Side-chain edits in a minibinder against a Thermoprotei C2H2-type domain-containing protein

The target is a C2H2-type domain-containing protein from Thermoprotei, and the sequence used here may represent one domain of it. The site consists largely of strands and loops that offer nonpolar side chains and exposed backbone, with helices alongside.

Target sequence: MQEVPEGVTEALRYLVVKVLAGDVVILYALKEYLIDGESPSTLSHKYRIGKFKLRGYIQRVVEKAGNYRVAQAIVRTAFSSLAALTPIVVKVPGGYYCTVCGRILTMNPERHVRLEHKDLVDRVVADCVKLAKRSKS

Starting minibinder, 77 residues: QVMTFAQFRRLAERVAERYENRKYKDPREFAEVLAELIKLAPEVRRQERGLSSAEYRYLERLVRELERYLALLRKAQ

Here is the predicted structure of the unmutated complex.
Amino acid sequence: MQEVPEGVTEALRYLVVKVLAGDVVILYALKEYLIDGESPSTLSHKYRIGKFKLRGYIQRVVEKAGNYRVAQAIVRTAFSSLAALTPIVVKVPGGYYCTVCGRILTMNPERHVRLEHKDLVDRVVADCVKLAKRSKS
Amino acid sequence: QVMTFAQFRRLAERVAERYENRKYKDPREFAEVLAELIKLAPEVRRQERGLSSAEYRYLERLVRELERYLALLRKAQ
């Protein structure tokens, strides 16, 4: 079995944490930007996200992946798996509720997922990496 | 926020299970969670035009279950 570059794992981890924390829109925007060639302006309007926020998402994925082409490959191969993930955090009037912990969060949802649900994140990332390796062959 | 039927189903089932097993600390807090999930159902229903008859019927059953739990939780206040 071939080793996966650390950047691939970290880009996947970033995306997994985003989805589990309830921010699923990043996947669709990234897919349409990186794969379908849509402009940030079009996607900002379509998904109701700030253009600078969207550019930040794109930048972080590309940085973690190491370059643009690797980021494209990650999203192309992992999108179906990532889109099938069920968020564990729900936004409510009182803040953010973690459906696994059963409580309102006192910290940023992404930080909560990274720190309190590390085992879940690691497992999902490992599954995504395994599927990404299969797609490359 | 974009949420598929499969994502909504799994999330709603997890929350329903917490109610059924009494795994919540604050009933007012938990009522807000139930209410927010119920509010998402119309968006799931409209998505892609795309639900099969079986998916549609399950969605409606799941929403009625969440509504019943919310009503019971509020009554116990």

All structures and outcomes described here are computed, so statements about binding reflect the quality of a predicted interface and have not been checked by experiment.

The starting binder meets the site with two helices. On helix 1, Gln7, Arg14 and Arg18 form hydrogen bonds to the target backbone, while Leu11 and Val15 rest against target Thr99. Helix 2 covers target Val92, Pro93, Tyr97 and Ile104. Each variant is made from, and compared with, the best design so far, called the template.

Variant 1 combines V2Y and M3L, and predicted affinity rises. Both positions lie in the binder's N-terminal loop, where Val2 only grazes target Val24 and Met3 hardly reaches target Pro87. The new Tyr2 lies against target Tyr28, and Leu3 settles onto the proline. Better nonpolar contact probably explains the gain, though the share of each edit is unknown. Both enter the template.

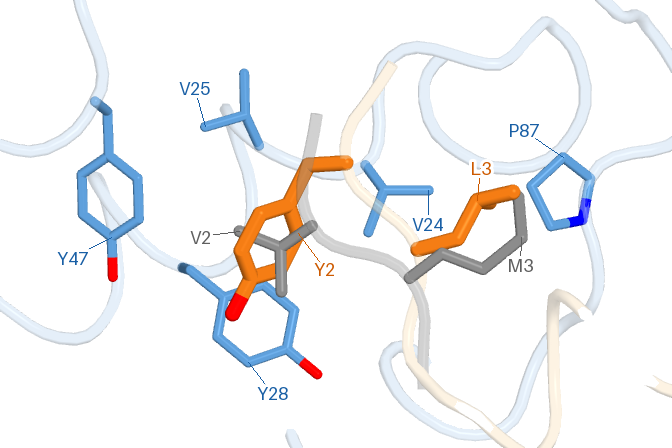
V2Y and M3L near target Val24, Tyr28 and Pro87, with old side chains in gray, new ones in orange and target residues in blue. Throughout, dashed lines are the polar contacts of just the one model drawn; the discussion ignores those that don't recur across predictions.

Variant 2 carries Y2V and L11K and is predicted to weaken binding severely. In the template, Tyr2 meets target Tyr28, and Leu11 of helix 1 sits against target Val90 and Thr99. The variant cannot be placed reliably on the target. Burying a lysine charge in the leucine's place is plausibly costly, but the aromatic contact is removed at the same time.

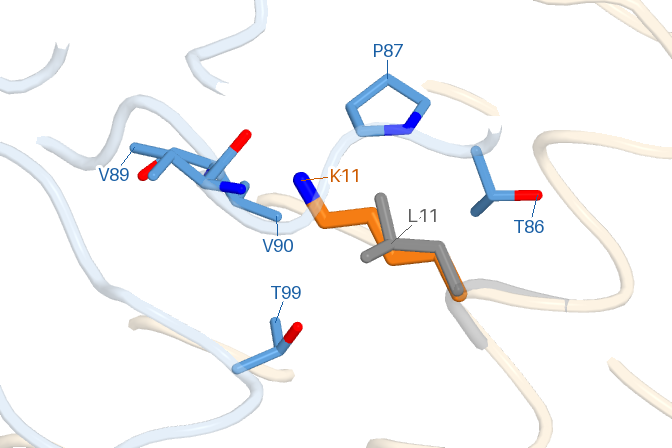
L11K, overlaid on the template's pose, near target Pro87, Val90 and Thr99.

With Q7Y and E29W in variant 3, the modelled interface deteriorates sharply. Binder Gln7 normally hydrogen-bonds to the backbone of target Ala83 and Leu85, while Glu29 on helix 2 leans on target Ile104. No dependable bound arrangement emerges for the variant. Tyrosine is unlikely to reproduce the bonding geometry of the glutamine amide, and either new ring could crowd the interface.

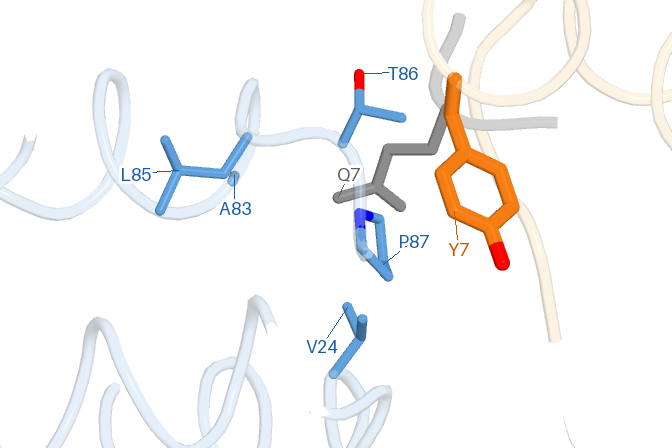
Q7Y beside target Ala83, Leu85 and Pro87.

Variant 4 pairs Y2Q with E36M, and predicted affinity falls. Binder position 2 exchanges its contact with target Tyr28 for one with Val25, whereas methionine at position 36 of helix 2 touches target Val92 just as glutamate does. Loss of the aromatic pairing is a reasonable explanation, although the methionine may also contribute.

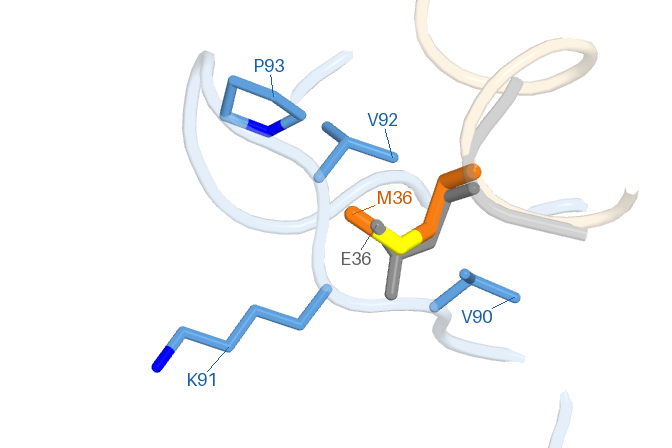
E36M beside target Val90, Val92 and Pro93.

Variant 5, E36F alone, is predicted to destabilize the complex. The phenylalanine keeps the contact with target Val92 and extends to Val90. Elsewhere, binder Tyr2 reaches target Tyr47 and binder Arg14 bonds to the backbone of target Pro87, while binder Glu32 leaves target Pro93. The added contacts do not explain the decline; a bulky ring may subtly disturb how helix 2 sits.

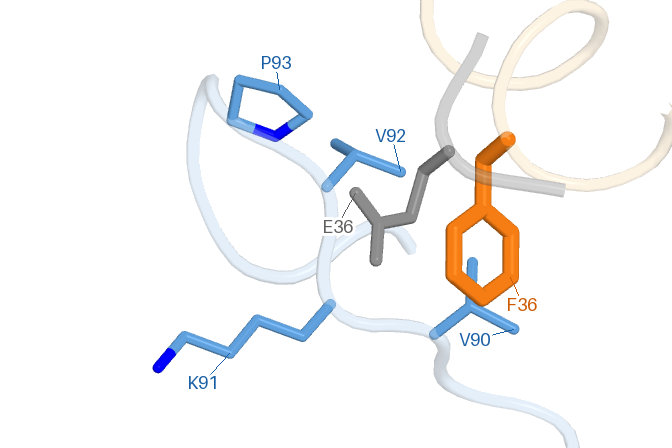
E36F with the target stretch from Val90 to Pro93.

The E29R edit of variant 6 is predicted to be tolerated, with no clear gain. Arginine lies against target Ile104 as glutamate does. Binder Glu36 picks up target Pro93, while binder Glu32 loses both that contact and its bond to the backbone of target Gly94. Since reversing the charge matters so little, position 29 probably contributes through its aliphatic stem. The template keeps Glu29.

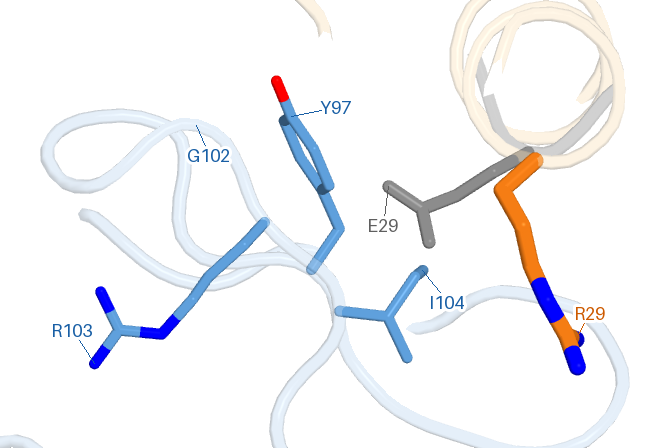
E29R near target Tyr97, Arg103 and Ile104.

Variant 7 introduces R18K and V33Q, and predicted affinity falls steeply. The template's Arg18 hydrogen-bonds to the backbone of target Thr99 and Val100 and rests on Gly102, while its Val33 meets the ring of target Tyr97. The variant has no convincing position on the target. Lysine retains the charge but lacks arginine's broad array of donors, and glutamine brings a polar group to a nonpolar contact, so either could be responsible.

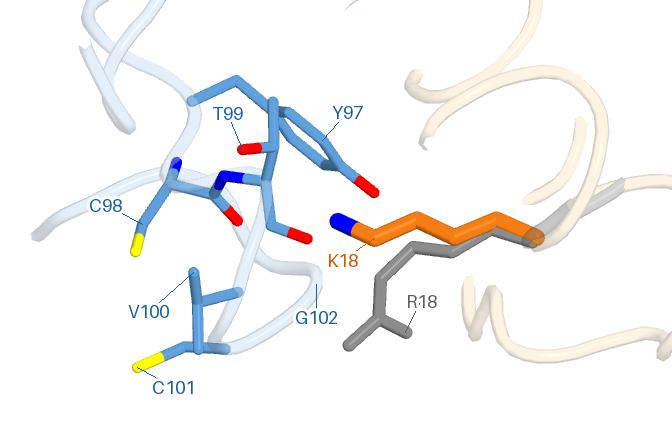
R18K, overlaid on the template's pose, near target Thr99, Val100 and Gly102.

Together, V15A and E29Q in variant 8 are predicted to be highly damaging. On helix 1, Val15 contacts target Thr99, but the shorter alanine makes no lasting contact. Binder Gln29 still touches target Ile104. Given that position 29 also accepts arginine, the lost valine packing is the likelier cause, although this variant does not isolate it.

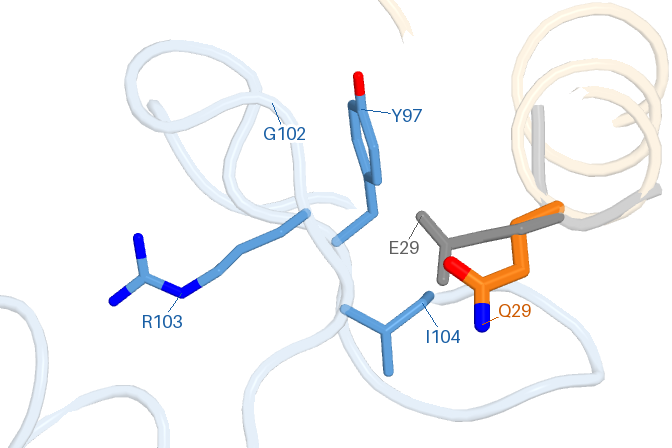
E29Q near target Tyr97, Arg103 and Ile104.

Variant 9 carries E32P and leaves predicted affinity about level. Glu32 on helix 2 touches target Pro93 and hydrogen-bonds to the backbone of Gly94, whereas proline only brushes target Val92 and Pro93. The glutamate's interactions therefore seem dispensable, perhaps because water serves these groups nearly as well. The edit is not retained.

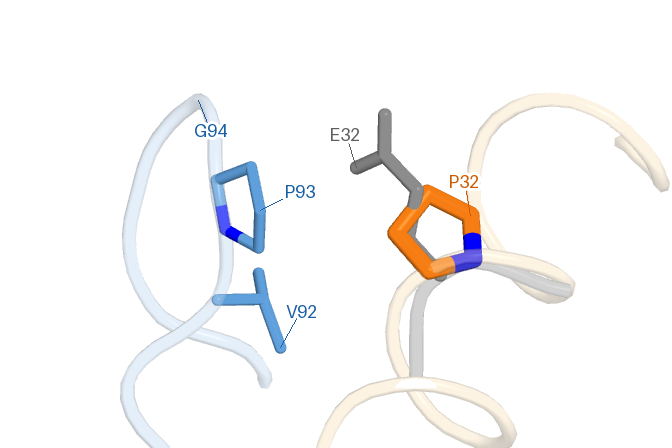
E32P beside target Val92, Pro93 and Gly94.

In variant 10, E36Y is predicted to weaken binding. Like phenylalanine, tyrosine adds target Val90 to the existing contact with Val92. The matching outcomes suggest that an aromatic ring fits poorly beside this strand, with or without a hydroxyl group.

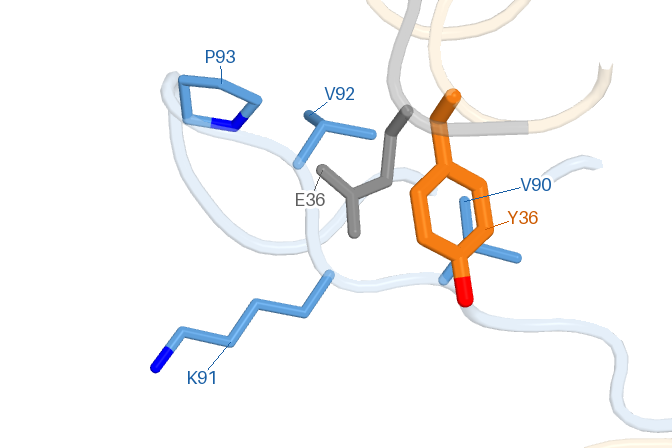
E36Y beside target Val90, Lys91 and Val92.

Variant 11 combines L11N and E29D and is predicted to destabilize the complex greatly. The edits affect the contacts of binder Leu11 with target Val90 and Thr99 and of binder Glu29 with target Ile104, and the resulting geometry is too uncertain to read. Asparagine puts an amide where a hydrocarbon sat, and aspartate has a shorter stem than glutamate, so both may reduce nonpolar contact.

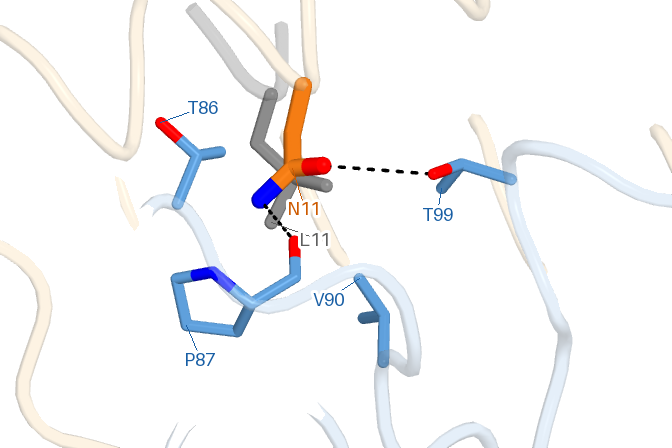
L11N among target Thr86, Pro87, Val90 and Thr99.

For variant 12, with R14H and V33W, predicted affinity drops far below that of the template. Binder Arg14 ordinarily hydrogen-bonds to target Thr99 and lies along Thr99 and Val100, and binder Val33 abuts target Tyr97. The variant finds no well-defined binding mode. Histidine may be too short to replace arginine, tryptophan may be too large for the valine's space, or both.

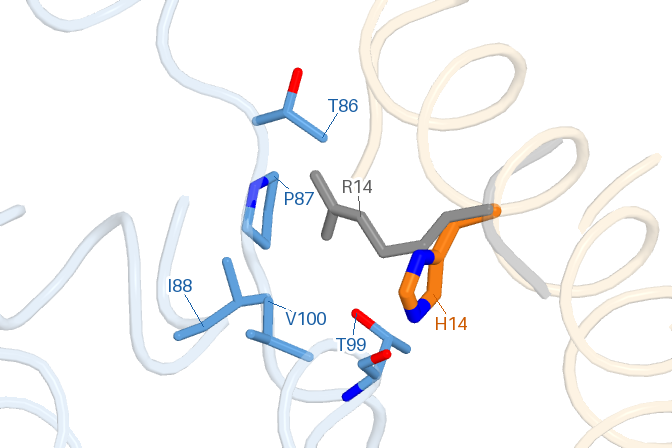
R14H, overlaid on the template's pose, near target Pro87, Thr99 and Val100.

E36V, the single edit of variant 13, is predicted to be neutral. Valine maintains the contact with target Val92, although binder Phe30 loses its packing against target Tyr97. Position 36 evidently needs no negative charge, which points to size or shape as the difficulty with the aromatic replacements. Glu36 stays in the template.

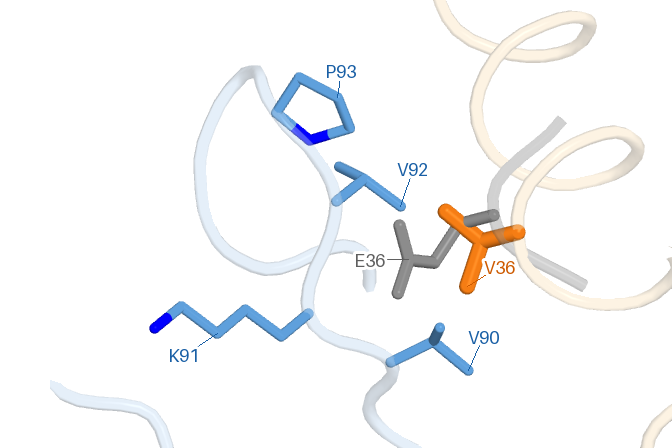
E36V with the target stretch from Val90 to Pro93.

Variant 14 makes the edits L11E and R18I, and the modelled interface deteriorates severely. No trustworthy placement remains from which to read new contacts. Glutamate would bring a charge to the leucine's seat on target Val90 and Thr99, and the isoleucine side chain cannot make arginine's bonds to the backbone of target Thr99 and Val100. Each polar replacement of binder Leu11 so far accompanies a large loss, but always alongside a second edit.

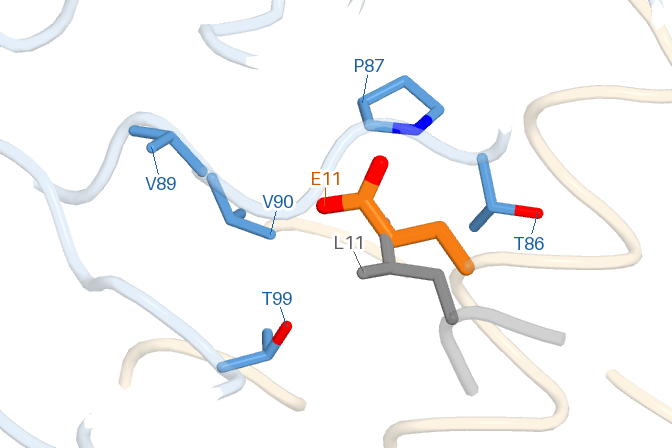
L11E among target Pro87, Val89, Val90 and Thr99.

Variant 15 pairs E29M with E32D, and predicted binding is essentially unchanged. Methionine preserves the contact with target Ile104, consistent with a role for the stem of binder residue 29. Asp32 only skims target Val92 and Pro93 and lacks the glutamate's bond to target Gly94, again suggesting that this bond adds little. Neither edit is carried forward.

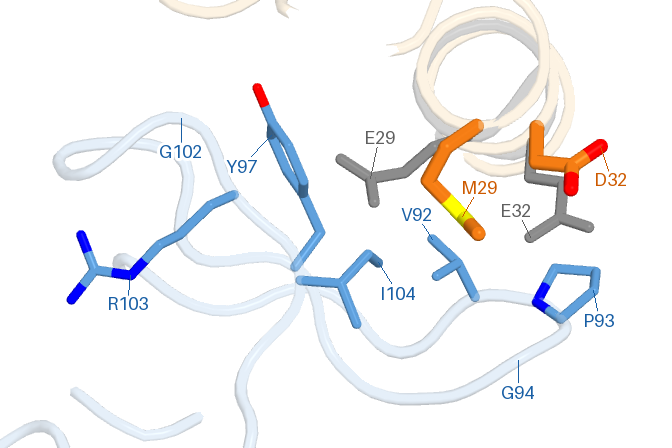
E29M and E32D near target Pro93, Gly94, Tyr97 and Ile104.

The V33A and E36D edits of variant 16 are predicted to weaken binding greatly. Both shorten helix 2 side chains, which in the template reach target Tyr97 and Val92, respectively. The variant's position on the target is unresolved, but reduced packing over the strands is a plausible cause. The two effects cannot be separated.

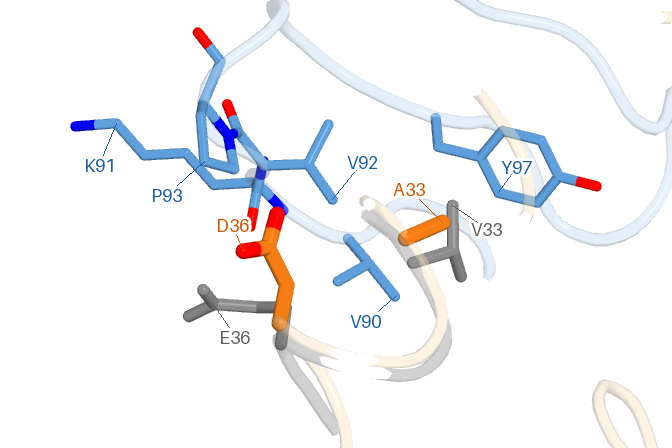
V33A and E36D, overlaid on the template's pose, near target Val90, Val92 and Tyr97.

Variant 17 carries A31L, and the modelled interface improves. Neither alanine nor leucine at this helix 2 position makes a persistent contact with the target. Elsewhere, binder Arg14 gains a bond to the backbone of target Pro87, binder Glu29 reaches target Tyr97, and binder Arg18 shifts its packing from target Gly102 to Val100. The effect appears indirect, perhaps arising from better packing within the binder that adjusts its helices. A31L joins the template.

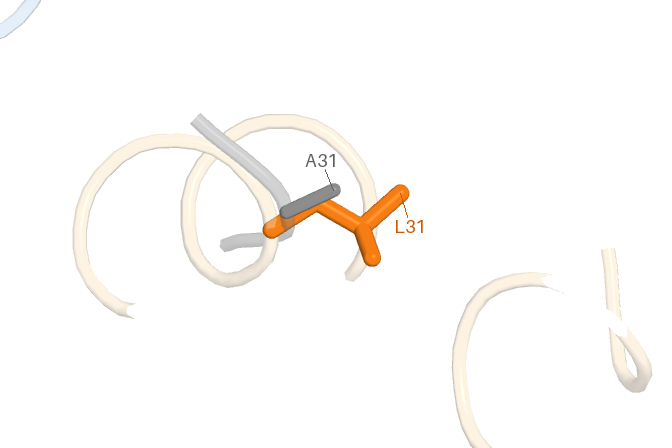
A31L, with no target residue close enough to be drawn.

In variant 18, R10G and F30L are predicted to strengthen binding. Arg10 on helix 1 of the template hydrogen-bonds to target Thr86 and the backbone of Ala84, and also lies against Thr86, which glycine scarcely reaches. Binder residue 30 has only marginal contact with target Tyr97 before and after. Binder Leu11 gains target Pro87 and Ile88, and binder Arg18 returns from target Val100 to Gly102. Meanwhile, binder Gln1 loses a bond to the backbone of target Val89, and binder Tyr2 loses contact with target Val24. Removing the long arginine may let helix 1 settle closer, but neither edit is tested alone. Both are kept.

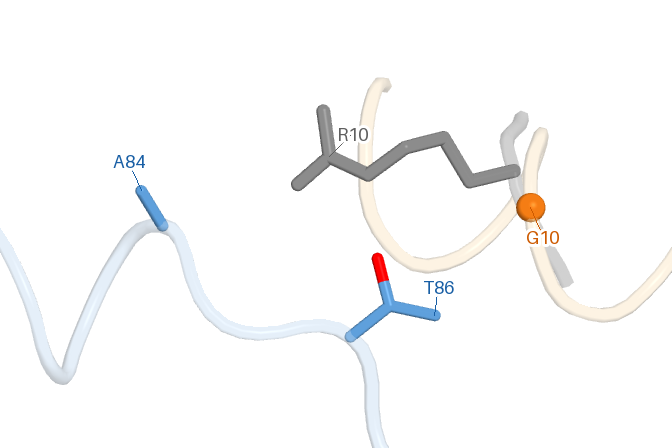
R10G beside target Ala84 and Thr86.

Variant 18 is the best design overall. It carries V2Y, M3L, R10G, F30L and A31L, and its interface is predicted with confidence and is much improved over that of the starting binder.

Final sequence: QYLTFAQFRGLAERVAERYENRKYKDPRELLEVLAELIKLAPEVRRQERGLSSAEYRYLERLVRELERYLALLRKAQ

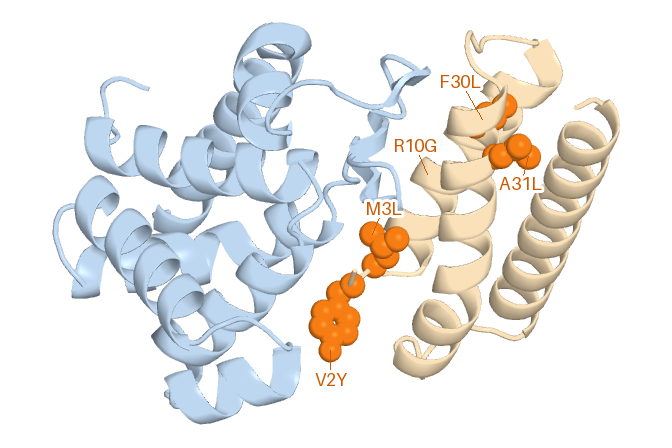
The final complex, with the target in pale blue, the binder in pale orange and side chains that differ from the start as orange spheres.

The predictions favor a binder with a nonpolar center flanked by hydrogen-bond donors. On helix 1, this means leucine at position 11, against target Thr86 to Ile88, Val90 and Thr99, and valine at position 15, against target Thr99. Around them, binder Gln7 bonds to the backbone of target Ala83 and Leu85, and binder Arg14 and Arg18 engage the target loop at Thr99 and Val100. On helix 2, a valine-sized side chain at position 33 fits target Val90, Val92 and Tyr97. These preferences are inferred from paired edits, as are those for tyrosine at position 2, which ends up against target Val25, leucine at position 3, and glycine at 10 together with leucine at 30. Leucine at 31 is predicted to be advantageous by itself, without steady target contact.

The remaining helix 2 contacts appear more permissive. Binder position 29 accepts long side chains of differing charge against target Ile104, position 32 can give up its hydrogen bond, and position 36 takes glutamate or valine. The predictions argue against aromatic rings at 36 and, less directly, against polar residues at 11, a smaller side chain at 15, changes of size or polarity at 33, and replacement of the donors at 7, 14 and 18.